Interviewer: The target, a MarR family transcriptional regulator from Pseudonocardiaceae, has this sequence: MEDSPVALRVNLALRELLALAHDVQIALARRLGLGATDVQALQHLAAGTPMGTVDLAHALKIRSASATVLVDRLEAAGHVRRDPHPRDGRRVTLVVSEAARVEVRAALAPLVDAITRLTDGLAPGQAEVVARFLGDTTEILRAYAAEPPDAG

The starting minibinder is: SFSRKLLYGLFFAPLFPENIEIAKIGIEIAELKANGEGDSEEAKELKKELKELLKDKSEFAKEIYKDL

Where do they meet?

Designer: The binder's first helix lies along the target's helical stretch from Val104 to Ile115. The following loop meets the target around Gln43 to Ala47, and the fourth helix reaches its Arg101. All structures and outcomes here are computed, not measured. Mutations are always in the binder, and the partners I name are the target's.

Interviewer: What about phenylalanine in place of Leu7, asparagine in place of Ser58 and tryptophan in place of Phe60?

Designer: That mutant ranks worse than the start, our baseline. Phe7 keeps the same partners, Asn58 shifts its hydrogen bond from Ala46's backbone to Leu45's, and Trp60 additionally reaches Val96 and Val104. These contacts don't explain the drop.

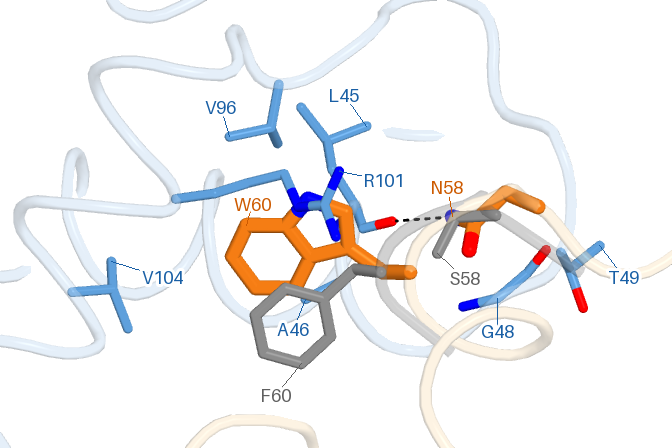
Tryptophan for Phe60 and asparagine for Ser58 near Leu45, Ala46 and Arg101, with old side chains gray, new ones orange and target residues blue. Throughout, dashed lines are the polar contacts of just the one model drawn; the text follows the consensus of the predictions, so the two can differ.

Interviewer: And methionine in place of both Leu7 and Phe12?

Designer: The predicted effect is negative. Met7 still meets Val112 and Ile115. Phe12 sits among Leu28, Leu42, Gln43, Ala46 and Val104, whereas Met12 loses Leu28 and Gln43, backbone hydrogen bond included. A flexible chain may fill that pocket less well than a ring.

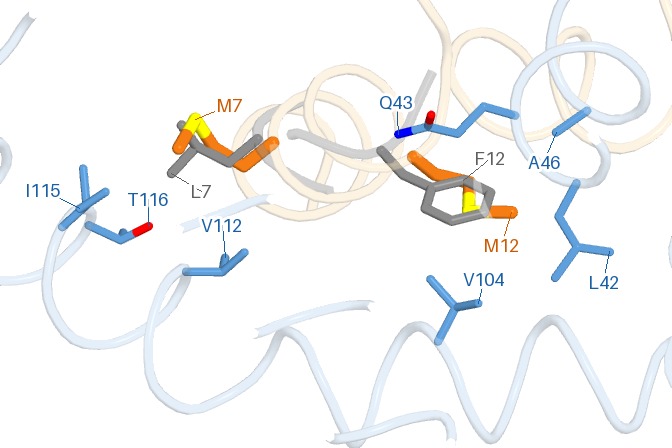
Methionines at 7 and 12, with Leu42, Val104 and Val112.

Interviewer: Glycine in place of Ala13, with leucine in place of Phe60?

Designer: It ranks worse. Leu60 retains Ala46 and Arg101, but Gly13 gives up Ala47 and only grazes Gln43. Losing the methyl group may also loosen the loop.

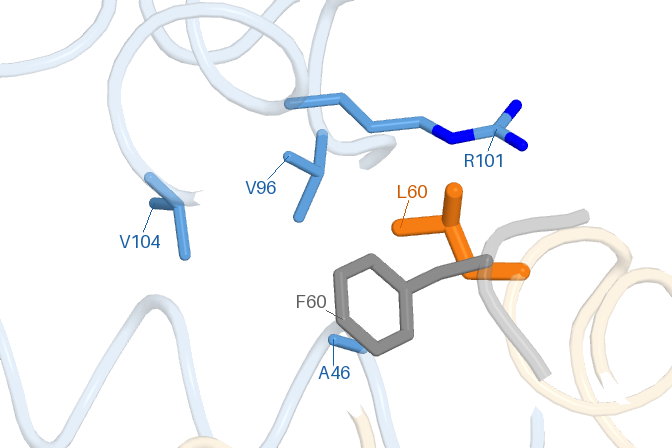
Leucine for Phe60, beside Ala46 and Arg101.

Interviewer: How about serine in place of Arg4, glutamate in place of Phe60 and aspartate in place of Glu63?

Designer: This also ranks worse. The shorter residues at 4 and 63 lose their salt bridges to Asp113 and Arg101 respectively. Glu60 touches Arg101 without supplying a replacement bridge.

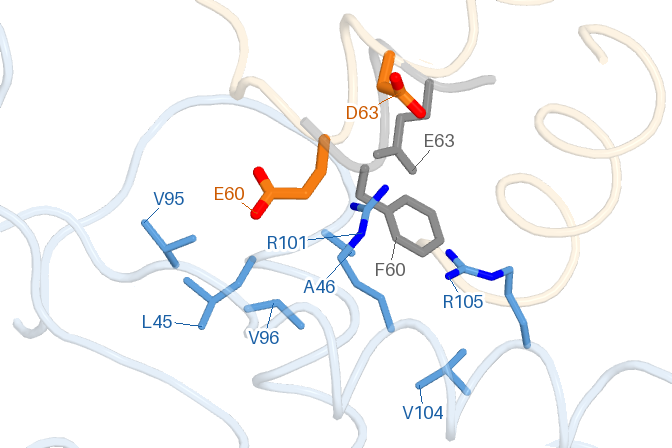
Glutamate for Phe60 and aspartate for Glu63, near Arg101 and Arg105.

Interviewer: Suppose we put glutamine in place of Arg4, lysine in place of Tyr8 and glutamate in place of Phe60?

Designer: The predicted effect is strongly negative, with no reliable placement of the binder. Tyr8 normally covers Arg105, Leu108, Ala109 and Val112. Lysine plausibly suits that largely nonpolar surface poorly, though it isn't changed alone.

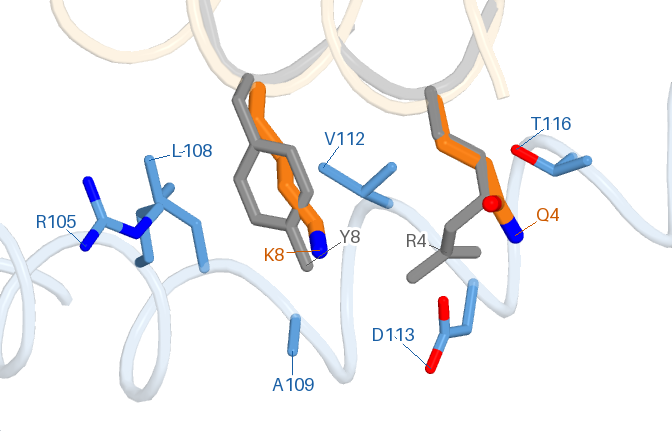
Lysine for Tyr8 and glutamine for Arg4, with Leu108, Val112 and Asp113.

Interviewer: Histidine in place of Arg4, and valine in place of Phe11?

Designer: The mutant ranks worse. His4 trades the Asp113 salt bridge for a hydrogen bond. Val11 keeps Leu108 but loses Leu111 and Ile115, so it is probably too short for this hydrophobic patch.

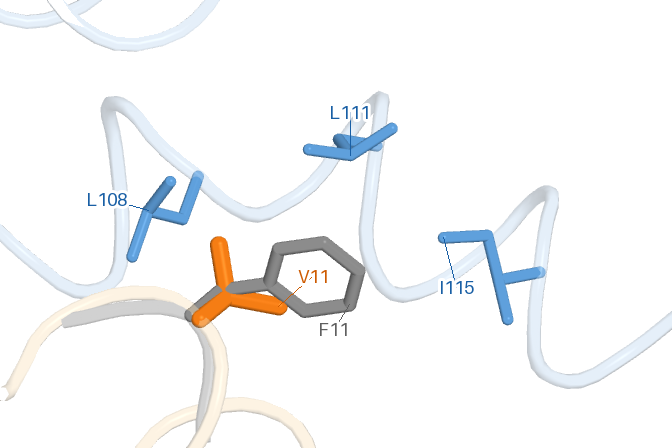
Valine for Phe11, facing Leu108, Leu111 and Ile115.

Interviewer: What of leucine in place of Phe11, with histidine in place of Pro14?

Designer: The predicted effect is positive, making this the baseline. Leu11 reaches both Leu108 and Leu111. His14 rests against His44 and forms a backbone hydrogen bond with Gln43, perhaps using the amide hydrogen that proline lacks. Either mutation could be responsible.

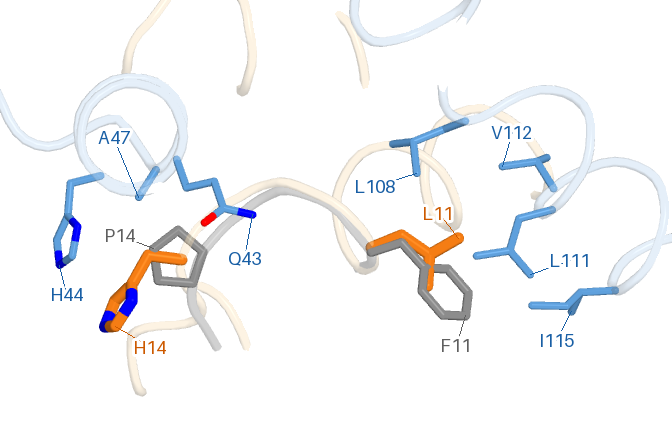
Leucine for Phe11 and histidine for Pro14, with Gln43, His44, Leu108 and Leu111.

Interviewer: From there, glutamine in place of Leu11 and serine in place of Ala13?

Designer: That ranks far worse, and the binding arrangement becomes uncertain. Leu11 faces Leu108 and Leu111, and Ala13 faces Ala46 and Ala47, so polar replacements probably find little to hydrogen-bond with.

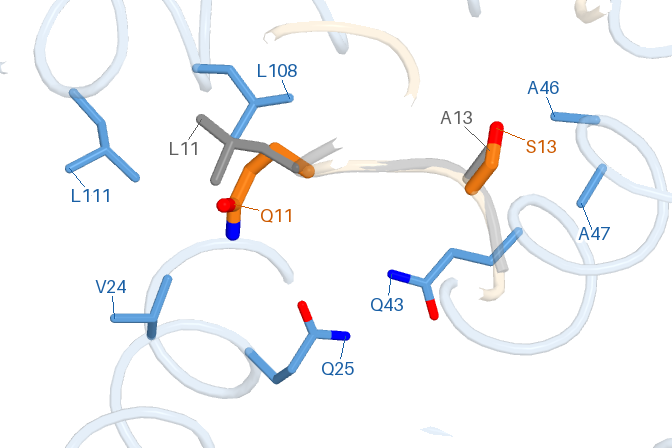
Glutamine for Leu11 and serine for Ala13, near Ala46, Ala47 and Leu108.

Interviewer: Consider tyrosine in place of Gly9, threonine in place of Ser58 and aspartate in place of Phe60.

Designer: It ranks better, and all three carry into the baseline. Where glycine has no lasting contact, Tyr9 lies against Ala47 and hydrogen-bonds to its backbone. Thr58 swaps a hydrogen bond to Ala46 for a backbone one with Gly48, and touches Pro50. Asp60 forms a salt bridge with Arg101, while the binder's Glu63 loses its bridges. The credit can't be divided.

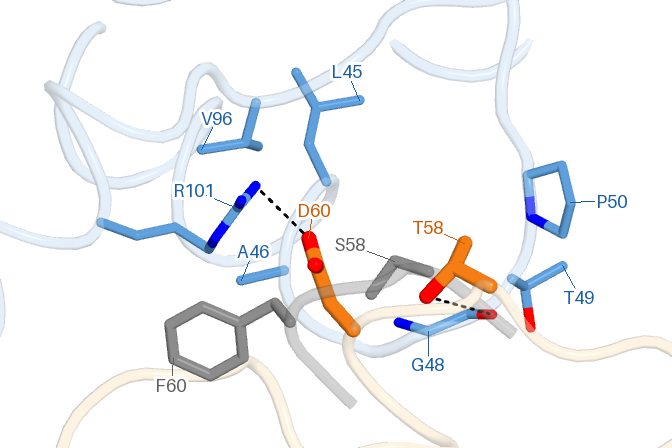
Threonine for Ser58 and aspartate for Phe60, with Gly48, Pro50 and Arg101.

Interviewer: Then serine in place of Phe12, and methionine in place of Asp60?

Designer: The predicted effect is strongly negative. Ser12 merely brushes Val104 and Leu108, Met60 cannot keep the Arg101 salt bridge, and the binder shifts. Vacating the phenylalanine's pocket probably removes an anchor.

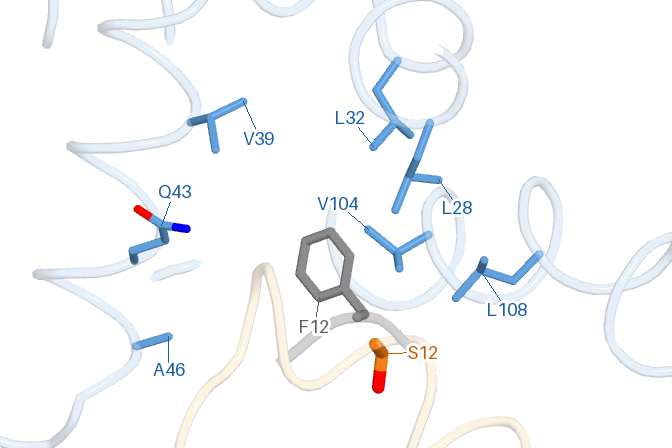
Serine for Phe12, amid Leu28, Val104 and Leu108.

Interviewer: Tryptophan in place of Tyr9, plus lysine in place of Phe12?

Designer: Far worse is how it ranks. Trp9 still meets Ala47, with its hydrogen bond moving to Ala46's backbone. Lys12 retains only Val104, suggesting that a charged chain cannot settle into the greasy pocket.

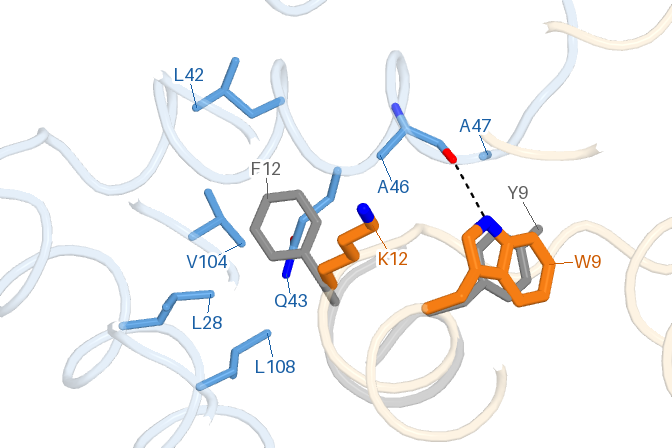
Lysine for Phe12 and tryptophan for Tyr9, with Leu42, Ala47 and Val104.

Interviewer: What happens with histidine in place of Arg4 and asparagine in place of Asp60?

Designer: The predicted effect is neutral, so the baseline stays. His4 loses the Asp113 bridge, and Asn60 holds Arg101 through a hydrogen bond instead of a charge pair. Neither salt bridge appears essential here.

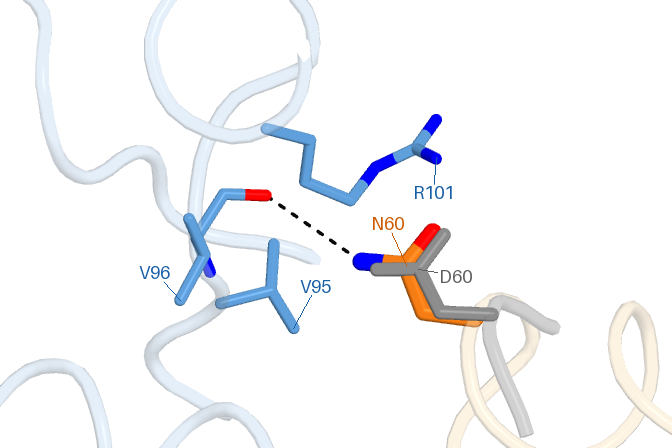
Asparagine for Asp60, beside Val96 and Arg101.

Interviewer: And tyrosine in place of Leu7, with arginine in place of Phe12?

Designer: This mutant ranks far worse. Tyr7 preserves the contacts with Val112 and Ile115, but Arg12, like lysine, keeps only Val104. The binder's Leu11 also loses its contact with Ile115. Position 12 is again the likelier cause.

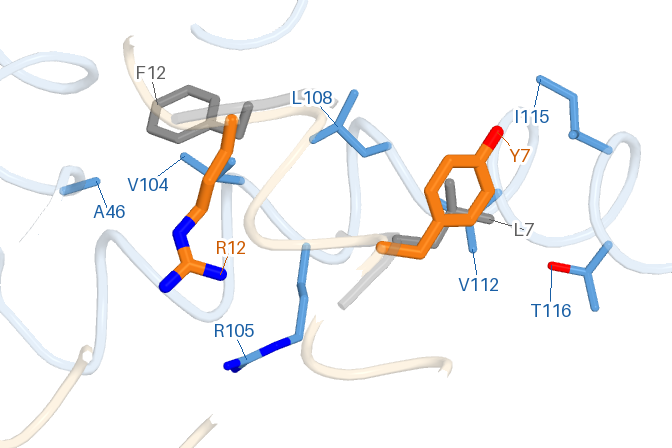
Arginine for Phe12 and tyrosine for Leu7, with Val104, Val112 and Ile115.

Interviewer: Tryptophan in place of Tyr8, and glycine in place of Ala13?

Designer: We get a large negative predicted effect. Trp8 gains Val104 but leaves Ala109 and Val112, while Gly13 loses Ala46. The bigger ring may sit poorly, although glycine also appears in an earlier mutant that ranks worse.

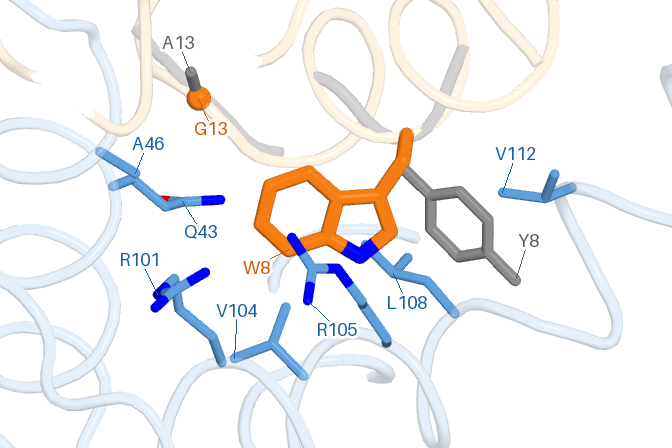
Tryptophan for Tyr8 and glycine for Ala13, with Ala46, Val104 and Val112.

Interviewer: How does lysine in place of Leu7 fare, alongside tyrosine in place of Ala13?

Designer: It ranks far worse. Lys7 hydrogen-bonds to Thr116 but abandons Ile115, possibly a poor exchange for hydrophobic contact. Tyr13 touches Ala46 and Ala47, so its contacts reveal no obvious penalty.

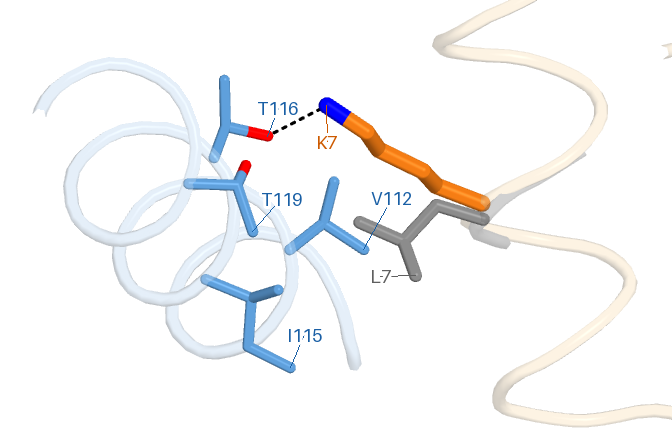
Lysine for Leu7, near Val112, Ile115 and Thr116.

Interviewer: Take aspartate in place of Arg4, asparagine in place of Tyr8 and tyrosine in place of Phe12.

Designer: The predicted effect is sharply negative, leaving no trustworthy model of the complex. I can only infer why: Asp4 could repel Asp113, Asn8 removes a broad ring, and Tyr12 brings a hydroxyl to a mostly nonpolar pocket.

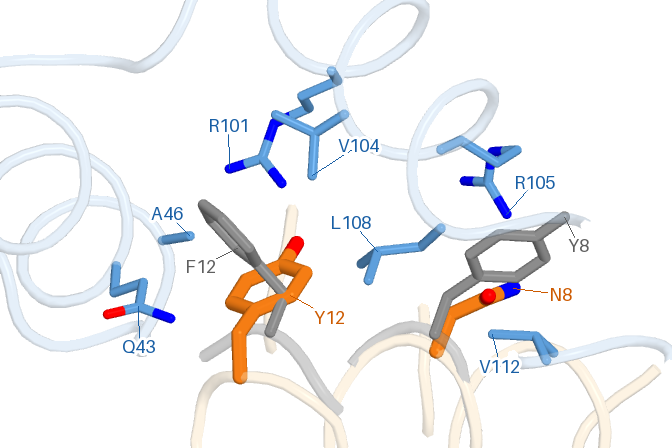
Tyrosine for Phe12 and asparagine for Tyr8, with Ala46, Leu108 and Val112.

Interviewer: What about lysine in place of Ser3 and phenylalanine in place of Ala61?

Designer: That ranks better and becomes the baseline. Ser3 has no persistent partner, whereas Lys3 forms a salt bridge with Asp120. Phe61 lies against Gly48, which alanine scarcely reaches. Either may help by extending the interface at its edges.

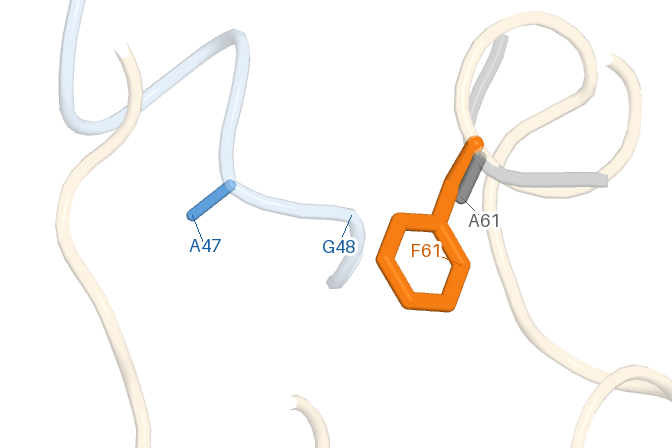
Phenylalanine for Ala61, beside Ala47 and Gly48.

Interviewer: Which design comes out best overall?

Designer: That last one, which ranks far better than the start and has a confidently predicted interface. It carries Lys3, Tyr9, Leu11, His14, Thr58, Asp60 and Phe61: SFKRKLLYYLLFAHLFPENIEIAKIGIEIAELKANGEGDSEEAKELKKELKELLKDKTEDFKEIYKDL

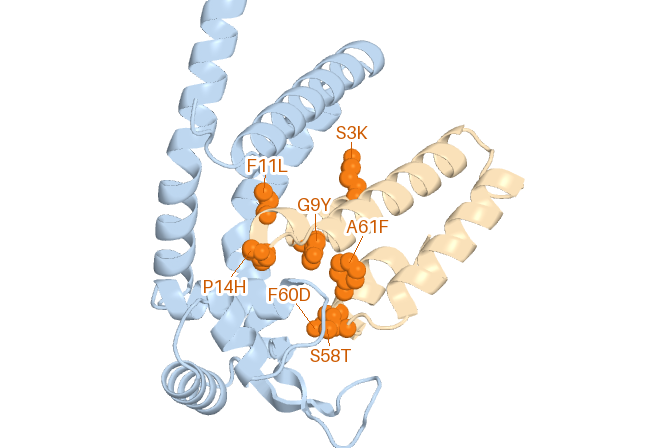
The final complex, with the target pale blue, the binder pale orange and side chains that differ from the start as orange spheres.

Interviewer: So what does this target want from a binder?

Designer: The predictions favor a hydrophobic core from the binder's first helix: Phe12 in the pocket around the target's Leu28, Leu42 and Val104, Tyr8 across Arg105 to Val112, and leucines at 7 and 11 against the patch from Leu108 to Ile115.

Around that, they favor alanine at binder position 13, with Tyr9, His14 and Thr58 hydrogen-bonding to the target's backbone at Ala47, Gln43 and Gly48, and Phe61 covering Gly48. At the rim, positive side chains at 3 and 4 complement the target's Asp120 and Asp113, and aspartate at 60 meets its Arg101, though histidine at 4 with asparagine at 60 does about as well.

They disfavor replacing Phe12 or Tyr8, putting polar or charged residues at 7 or 11, shortening 11 to valine, and glycine at 13. Because every mutant combines mutations, these preferences for individual positions remain inferences.